# Side-chain replacements in a minibinder against dUTPase

The starting design is a 92-residue minibinder that rests against a helix and the following loop of its target, a dUTPase from Bacillota.

Target sequence: MDKLEKIFYLQKKLDDKIIQQRNVEFDLEIWIEKEVLAIISELAELLNETNFKWWKNPKKIDNSAIKGEIIDVFHFVISICLKVGITPQELYDAYLDKNKENILRQEGLTEKKGYSLNE

Starting design: GLLQDFKNFQKAFKKFGENLVKEMEAQGGGNPAAIKLLAAFFKVFAGETGMKLDPNDPVQQRAVIKFYKLFEDEIEASPEYKDIAKFVKAIR

This is the structural model for those sequences.
């Protein structure tokens, strides 16, 4: 079992345990909304650990806290993947495809911005 | 009750979000993508996204409290946003 497969496996065990213990049955849409609100909560915590407010005096950054909040967000992202039926293989393949697309878009924008071919 | 406090919160939070985003855009120097993301988050809590919000949902309550703490200085700088803090106290 590779590391991504293990992450999905462990997250599914956690999610199944929570569902069983809470005896909850929600439609997929409601689950996604609850998980999105949880992600929003963790993103607020992450932002609070940064100097994103450029109009305020900077504070000392706690990198350990930032890493912790990123991992919390990641847990919820994997939980959503499980609920919508994304497999570890599908996530990997989709990431590779989007990564290639993003690189191509960045190169196209750079060429357009820095280049006048038809003068 | 809590439902009325939540409706008052949404109205105040809408005003806060719009004013803050407008100020960030007017001053310049901020990351446009970050400003757009924050604007989207403000719309969620203002009830402008079609997401069904429930003021009794503990997950929603935690998100509201954490966002209040994130912008506490900016929210508390004006009494016009007092209904934000009122709702936060009601759900804490």
């Amino acid at each position: 079992m590779d590391k991504l497969e293990k992450i999905f496996y462990l997250q599914k065990k956690l999610d199944d345990k929570i569902i069983q213990q809470r005896n909850v049955e929600f439609d997929l849409e409601i689950w996604i909304e609850k998980e999105v609100l949880a992600i929003i909560s963790e993103l607020a915590e992450l932002l609070n650990e940064t100097n994103f407010k450029w109009w305020k005096n900077p504070k000392k950054i706690d990198n350990s806290a930032i890493k912790g909040e990123i991992i919390d967000v990641f847990h919820f992202v994997i939980s959503i993947c499980l609920k919508v039926g994304i497999t570890p293989q599908e996530l990997y393949d989709a990431y590779l495809d989007k990564n290639k697309e993003n690189i191509l878009r960045q190169e196209g924008l750079t060429e357009k911005k820095g280049y006048s071919l038809n003068e | 009750g809590l439902l009325q406090d939540f409706k008052n919160f949404q109205k105040a939070f809408k005003k806060f979000g719009e004013n803050l985003v407008k100020e960030m855009e007017a001053q310049g120097g901020g990351n446009p993508a970050a400003i757009k993301l924050l604007a989207a988050f403000f719309k969620v809590f203002a009830g402008e996204t079609g997401m069904k919000l429930d003021p009794n949902d503990p997950v929603q309550q935690r998100a509201v409290i954490k966002f209040y703490k994130l912008f506490e200085d900016e929210i508390e700088a004006s009494p016009e946003y007092k209904d934000i803090a009122k709702f936060v106290k009601a759900i804490r």

The binder's third helix runs along the target from L37 to K56, with charged contacts beside the nonpolar ones. Its second helix covers target I40, L43 and F52, the loop between these helices meets target E33, K34 and L37, and its first helix reaches target W55.

Every structure and outcome here is a computed prediction, not a laboratory measurement. Each candidate is made from, and compared with, the best design so far, called the template.

## Q60L

Binder Q60, in the third helix, only grazes target L37. Is Q60L tolerated without loss of predicted affinity?

Yes, and predicted affinity even improves, so this candidate becomes the template. Binder L60 settles against target L37, as does binder L53. Exchanging a polar amide for leucine probably gives this hydrophobic spot better cover.

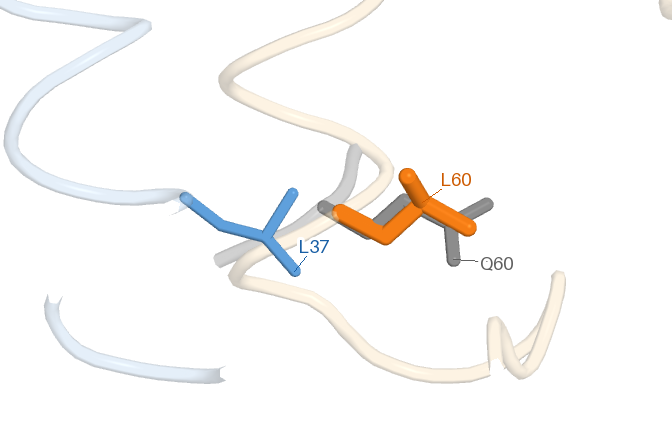
Q60L beside target L37, with the old side chain gray, the new one orange and the target blue. The close-ups each come from a single predicted structure, whose polar contacts are dashed; some don't hold up in repeat predictions, and the text doesn't count them.

## M51R

Binder M51, in the loop, lies against target E33 and L37. True or false: M51R would boost the binder's modelled affinity?

False; modelled affinity falls sharply, and the template stays. R51 forms a salt bridge with target E29, but neither it nor binder L53 rests on target L37. The charge pair apparently cannot repay the lost nonpolar contact.

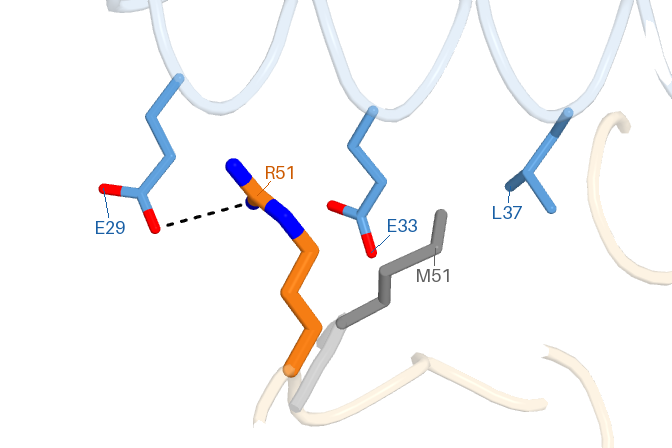
M51R with target E29, E33 and L37.

## F67M

Binder F67, in the third helix, sits on target I40 and A44. Does F67M weaken or strengthen the predicted association?

It does neither, and the template keeps F67. M67 makes only faint contact with target A44, which suggests that the aromatic ring is dispensable here.

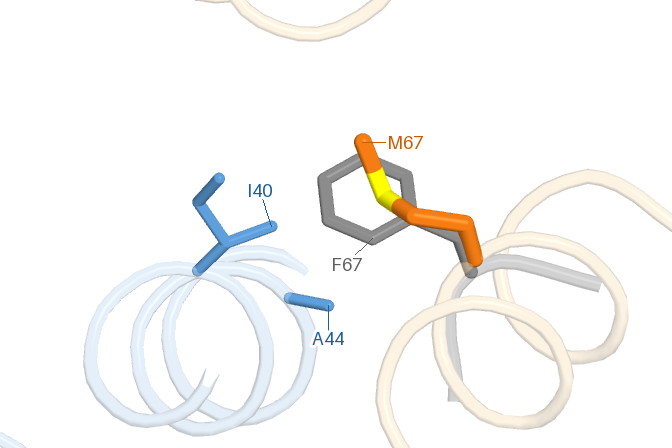
F67M with target I40 and A44.

## F41M+F45L

In the binder's second helix, F41 touches target I40 and L43, while F45 touches target I40. What does F41M+F45L do to binding?

It enhances predicted binding, and both replacements enter the template. M41 keeps the contacts with target I40 and L43, while L45 merely brushes target L37 and I40. Removing neighboring rings may relieve crowding, but the contacts do not explain the gain, and neither replacement can be credited alone.

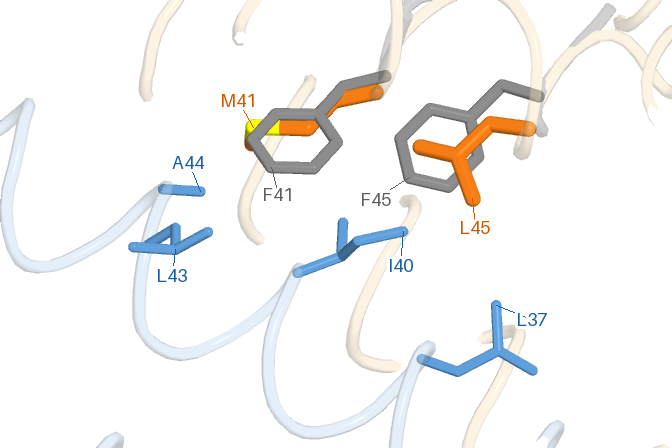
F41M+F45L with target L37, I40, L43 and A44.

## M41V

Binder M41 now lies against target I40 and L43. True or false: M41V would cost the binder some of its predicted binding?

False; predicted binding is retained, and M41 stays. The shorter valine reaches target I40 but not L43. Binder V59, R62 and D73 also lose contacts with target K34, E42 and K56, respectively, so these interactions seem to have some slack.

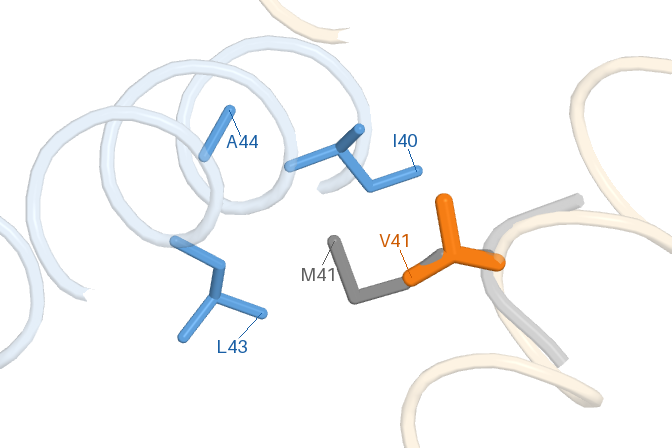
M41V with target I40, L43 and A44.

## F71K

Binder F71, in the third helix, leans on F52 and K53 in the target's loop. Does F71K leave binding unchanged?

No, predicted binding drops steeply, and the template keeps F71. The candidate cannot be placed reliably on the target, so its contacts are unknown. Lysine probably fails because it removes a broad nonpolar face and brings a positive charge near target K53.

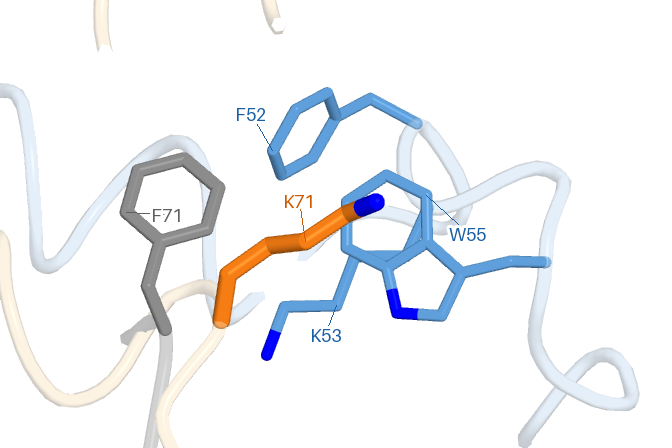
F71K with target F52, K53 and W55.

## K66R

Binder K66, in the third helix, touches target S41 and forms a salt bridge with target E45. Is K66R tolerated without loss of affinity?

Yes, with computed affinity about the same, and K66 stays. R66 keeps that bridge, adds one to target E42 and hydrogen-bonds to target S41. Meanwhile, binder R62 loses its bridge to E42 and binder A63 its backbone hydrogen bond to S41, so arginine may simply redistribute the interactions.

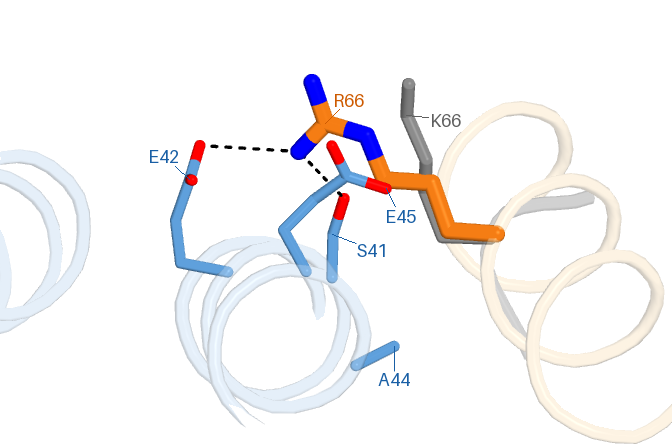
K66R with target S41, E42, A44 and E45.

## M41I

Binder M41 spans target I40 and L43 with an unbranched side chain. True or false: M41I would raise the predicted affinity?

False; it stays level, and the template is unchanged. Like valine, isoleucine touches target I40 without reaching L43, and binder D73 eases away from target K56. A nonpolar contact with target I40 appears sufficient at this position.

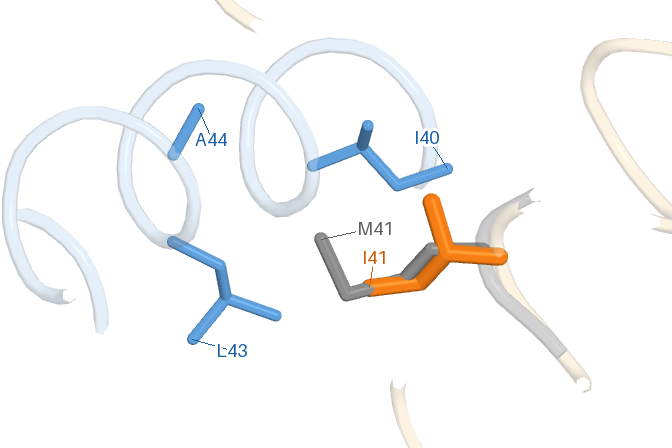
M41I with target I40, L43 and A44.

## E74T

Binder E74, in the third helix, lies along the target's loop, forming a salt bridge with K53 and a hydrogen bond to W55. Does E74T weaken or strengthen the association?

It weakens the modelled association, so E74 stays. T74 scarcely reaches target W55, and binder Q27, F71 and D73 lose contacts with target W54, K53 and K56, respectively. Glutamate's length and charge likely help secure this whole end of the interface.

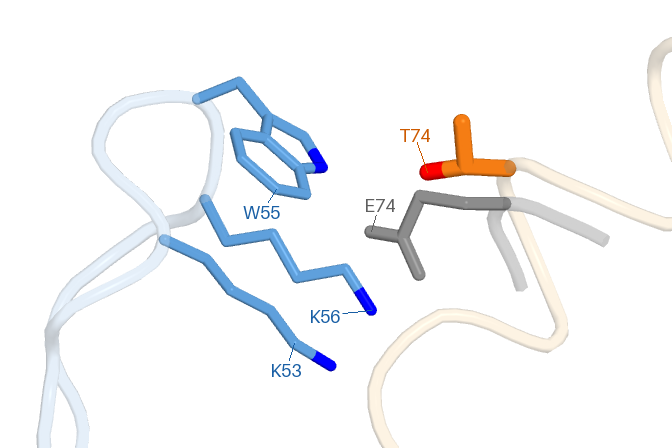
E74T with target K53, W55 and K56.

## L60I

Binder L60 rests against target L37. What does L60I, a change to leucine's isomer, do to binding?

It impairs predicted binding, and L60 stays. I60 still touches target L37, while binder R62 loses its salt bridge to target E42. That bridge also disappears harmlessly with M41V, so the contacts leave the loss unexplained. Branching closer to the backbone may suit this helical site less well.

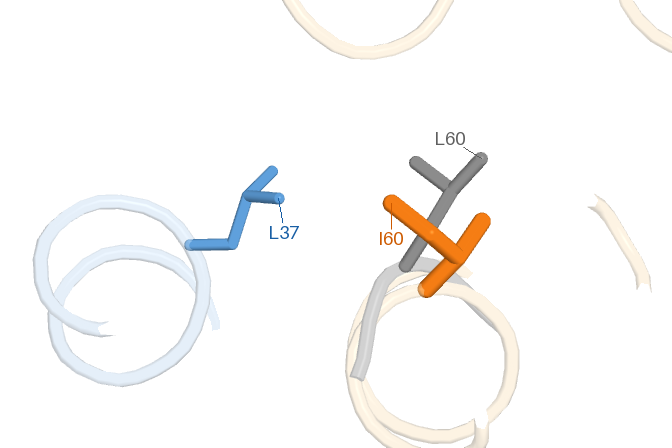
L60I with target L37.

## Q27L

Binder Q27, in the first helix, touches target W54 and hydrogen-bonds to it. True or false: Q27L would sacrifice some binding?

False; computed binding holds, and the template keeps Q27. L27 lies against target W54 and W55, while binder E74 gains a salt bridge to target K56 and binder D73 loses its close fit there. Nonpolar contact with the tryptophans may offset the missing hydrogen bond.

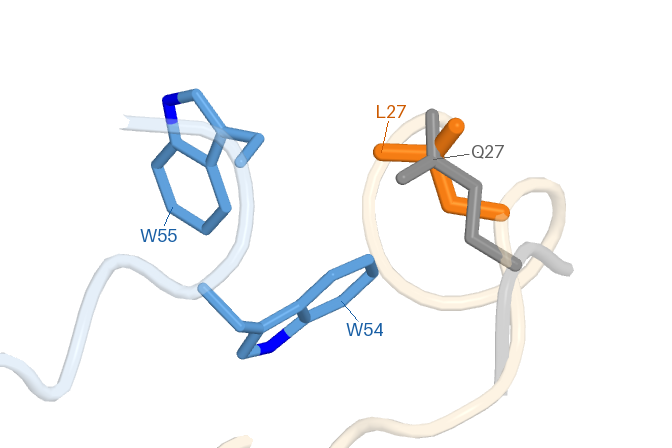
Q27L with target W54 and W55.

## G30V

Binder G30, in a loop, sits just within reach of target W54. Does G30V leave binding unchanged?

Yes, predicted binding is essentially unchanged, and G30 stays. Valine makes fuller contact with target W54, but extra contact at this edge seems to be worth little.

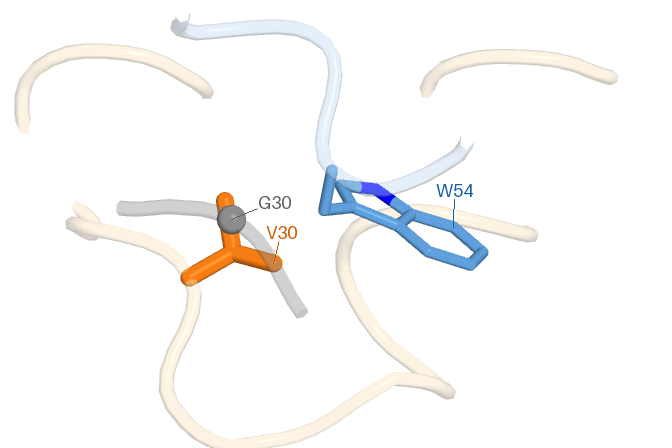
G30V with target W54.

## M51R+D57Y

In the binder's loop, M51 touches target E33, V36 and L37, and D57 forms a salt bridge with target K34. Is M51R+D57Y tolerated without loss of affinity?

No, predicted affinity falls, and neither replacement is kept. R51 pairs with target E29 and E33, while Y57 leans on target K34 without a salt bridge. Target L37 again loses binder residues 51 and 53, a plausible cause. The loss is milder than with M51R alone, but the template differs too, so D57Y cannot be credited.

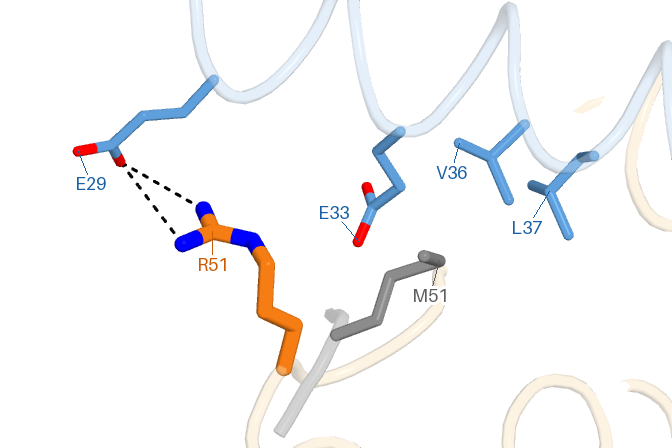
M51R with target E29, E33, V36 and L37.

## F67M on the F41M+F45L template

Binder F67 still sits on target I40 and A44, now in a template containing M41 and L45. True or false: F67M would boost affinity here?

True, predicted affinity rises, and M67 joins the template. Methionine now lies against both target I40 and A44. The two F67M candidates differ only by F41M+F45L, so that pair probably reshapes the space around target I40 and lets the flexible side chain settle in.

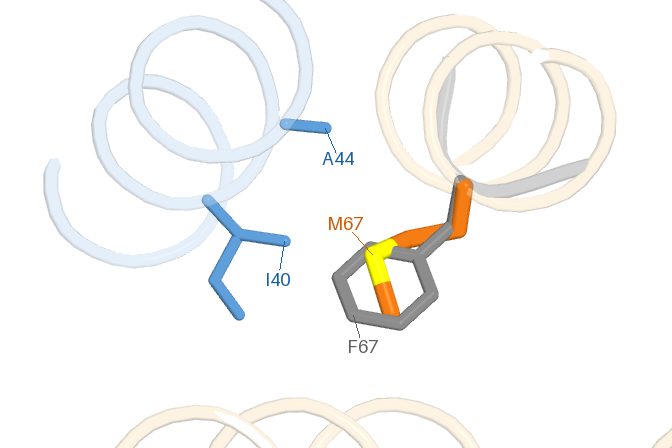
F67M with target I40 and A44.

## L20M

Binder L20, in the first helix, touches target W55. Does L20M weaken or strengthen the modelled association?

It does neither, and L20 stays. M20 meets the same tryptophan, suggesting that either nonpolar side chain covers it adequately.

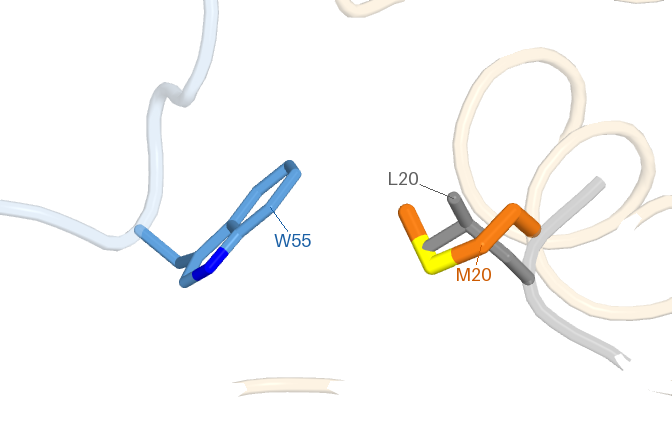
L20M with target W55.

## V59L+M67Y

In the binder's third helix, V59 touches target K34 and L37, and M67 touches target I40 and A44. What does V59L+M67Y do to binding?

It impairs predicted binding, so the template stands. Both positions keep their partners, Y67 adds a hydrogen bond to the backbone of target I40, and binder M51 gains contact with target V36. These contacts do not explain the loss. Extra bulk or a partly buried hydroxyl could be responsible, but neither replacement is isolated.

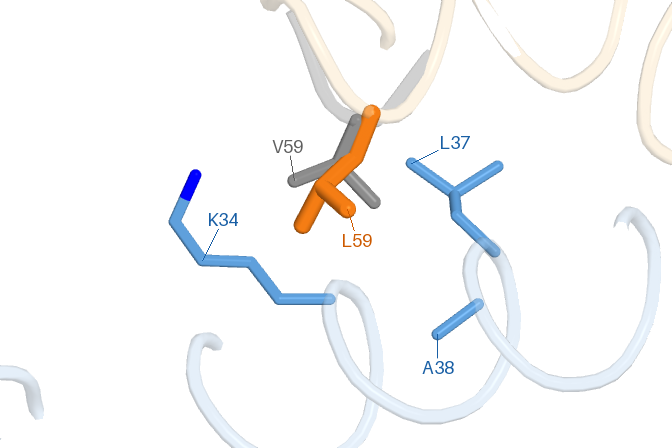
V59L with target K34, L37 and A38.

## G30S+A63S

Binder G30 skims target W54, and binder A63, in the third helix, makes a backbone hydrogen bond to target S41. True or false: G30S+A63S would cost some binding?

False; predicted binding is retained, and the template is unchanged. S30 remains at the fringe of target W54, S63 keeps the hydrogen bond and touches target I40, and binder M41 reaches target L47. Both serines seem small enough to fit without adding much.

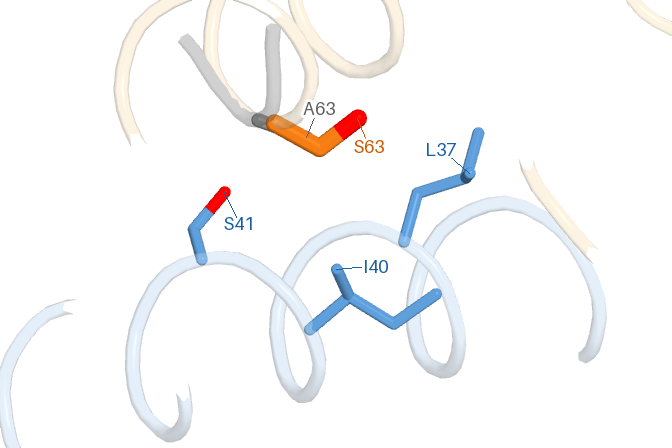
A63S with target L37, I40 and S41.

## The final design: F41M+F45L+Q60L+F67M

The best design overall is predicted to bind far better than the start, and its interface is modelled with confidence.

Final sequence: GLLQDFKNFQKAFKKFGENLVKEMEAQGGGNPAAIKLLAAMFKVLAGETGMKLDPNDPVLQRAVIKMYKLFEDEIEASPEYKDIAKFVKAIR

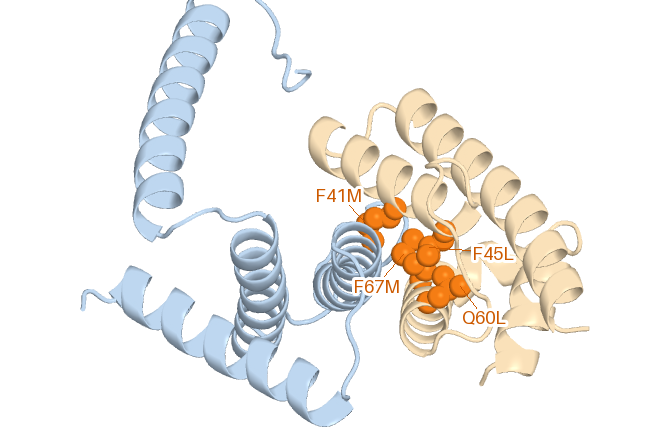
The final complex, with the target pale blue, the binder pale orange and the side chains that differ from the start as orange spheres.

## What does this target want from a binder?

Along the target's helix, the predictions favor well-fitted nonpolar side chains. Target L37 is covered by binder M51, L53, V59 and L60, with leucine preferred over glutamine or isoleucine at 60. Around target I40, L43 and A44, binder M41, L45 and M67 together do better than phenylalanines, although M67 helps only once the other two are present.

At the target's loop, the predictions favor an aromatic residue at binder 71 against target F52 and K53, and glutamate at binder 74 to engage target K53 and W55. Binder L70 and the salt bridges from binder D57, K66 and D73 also line the interface, though their individual contributions are not isolated.

Predicted binding tolerates valine or isoleucine at binder 41, arginine at 66, and the replacements tried at 20, 27, 30 and 63. It suffers with a positive charge at binder 51 or 71, threonine at 74, or the bulkier pair V59L+M67Y. Above all, the predictions favor keeping the nonpolar surfaces covered over trading that cover for new salt bridges.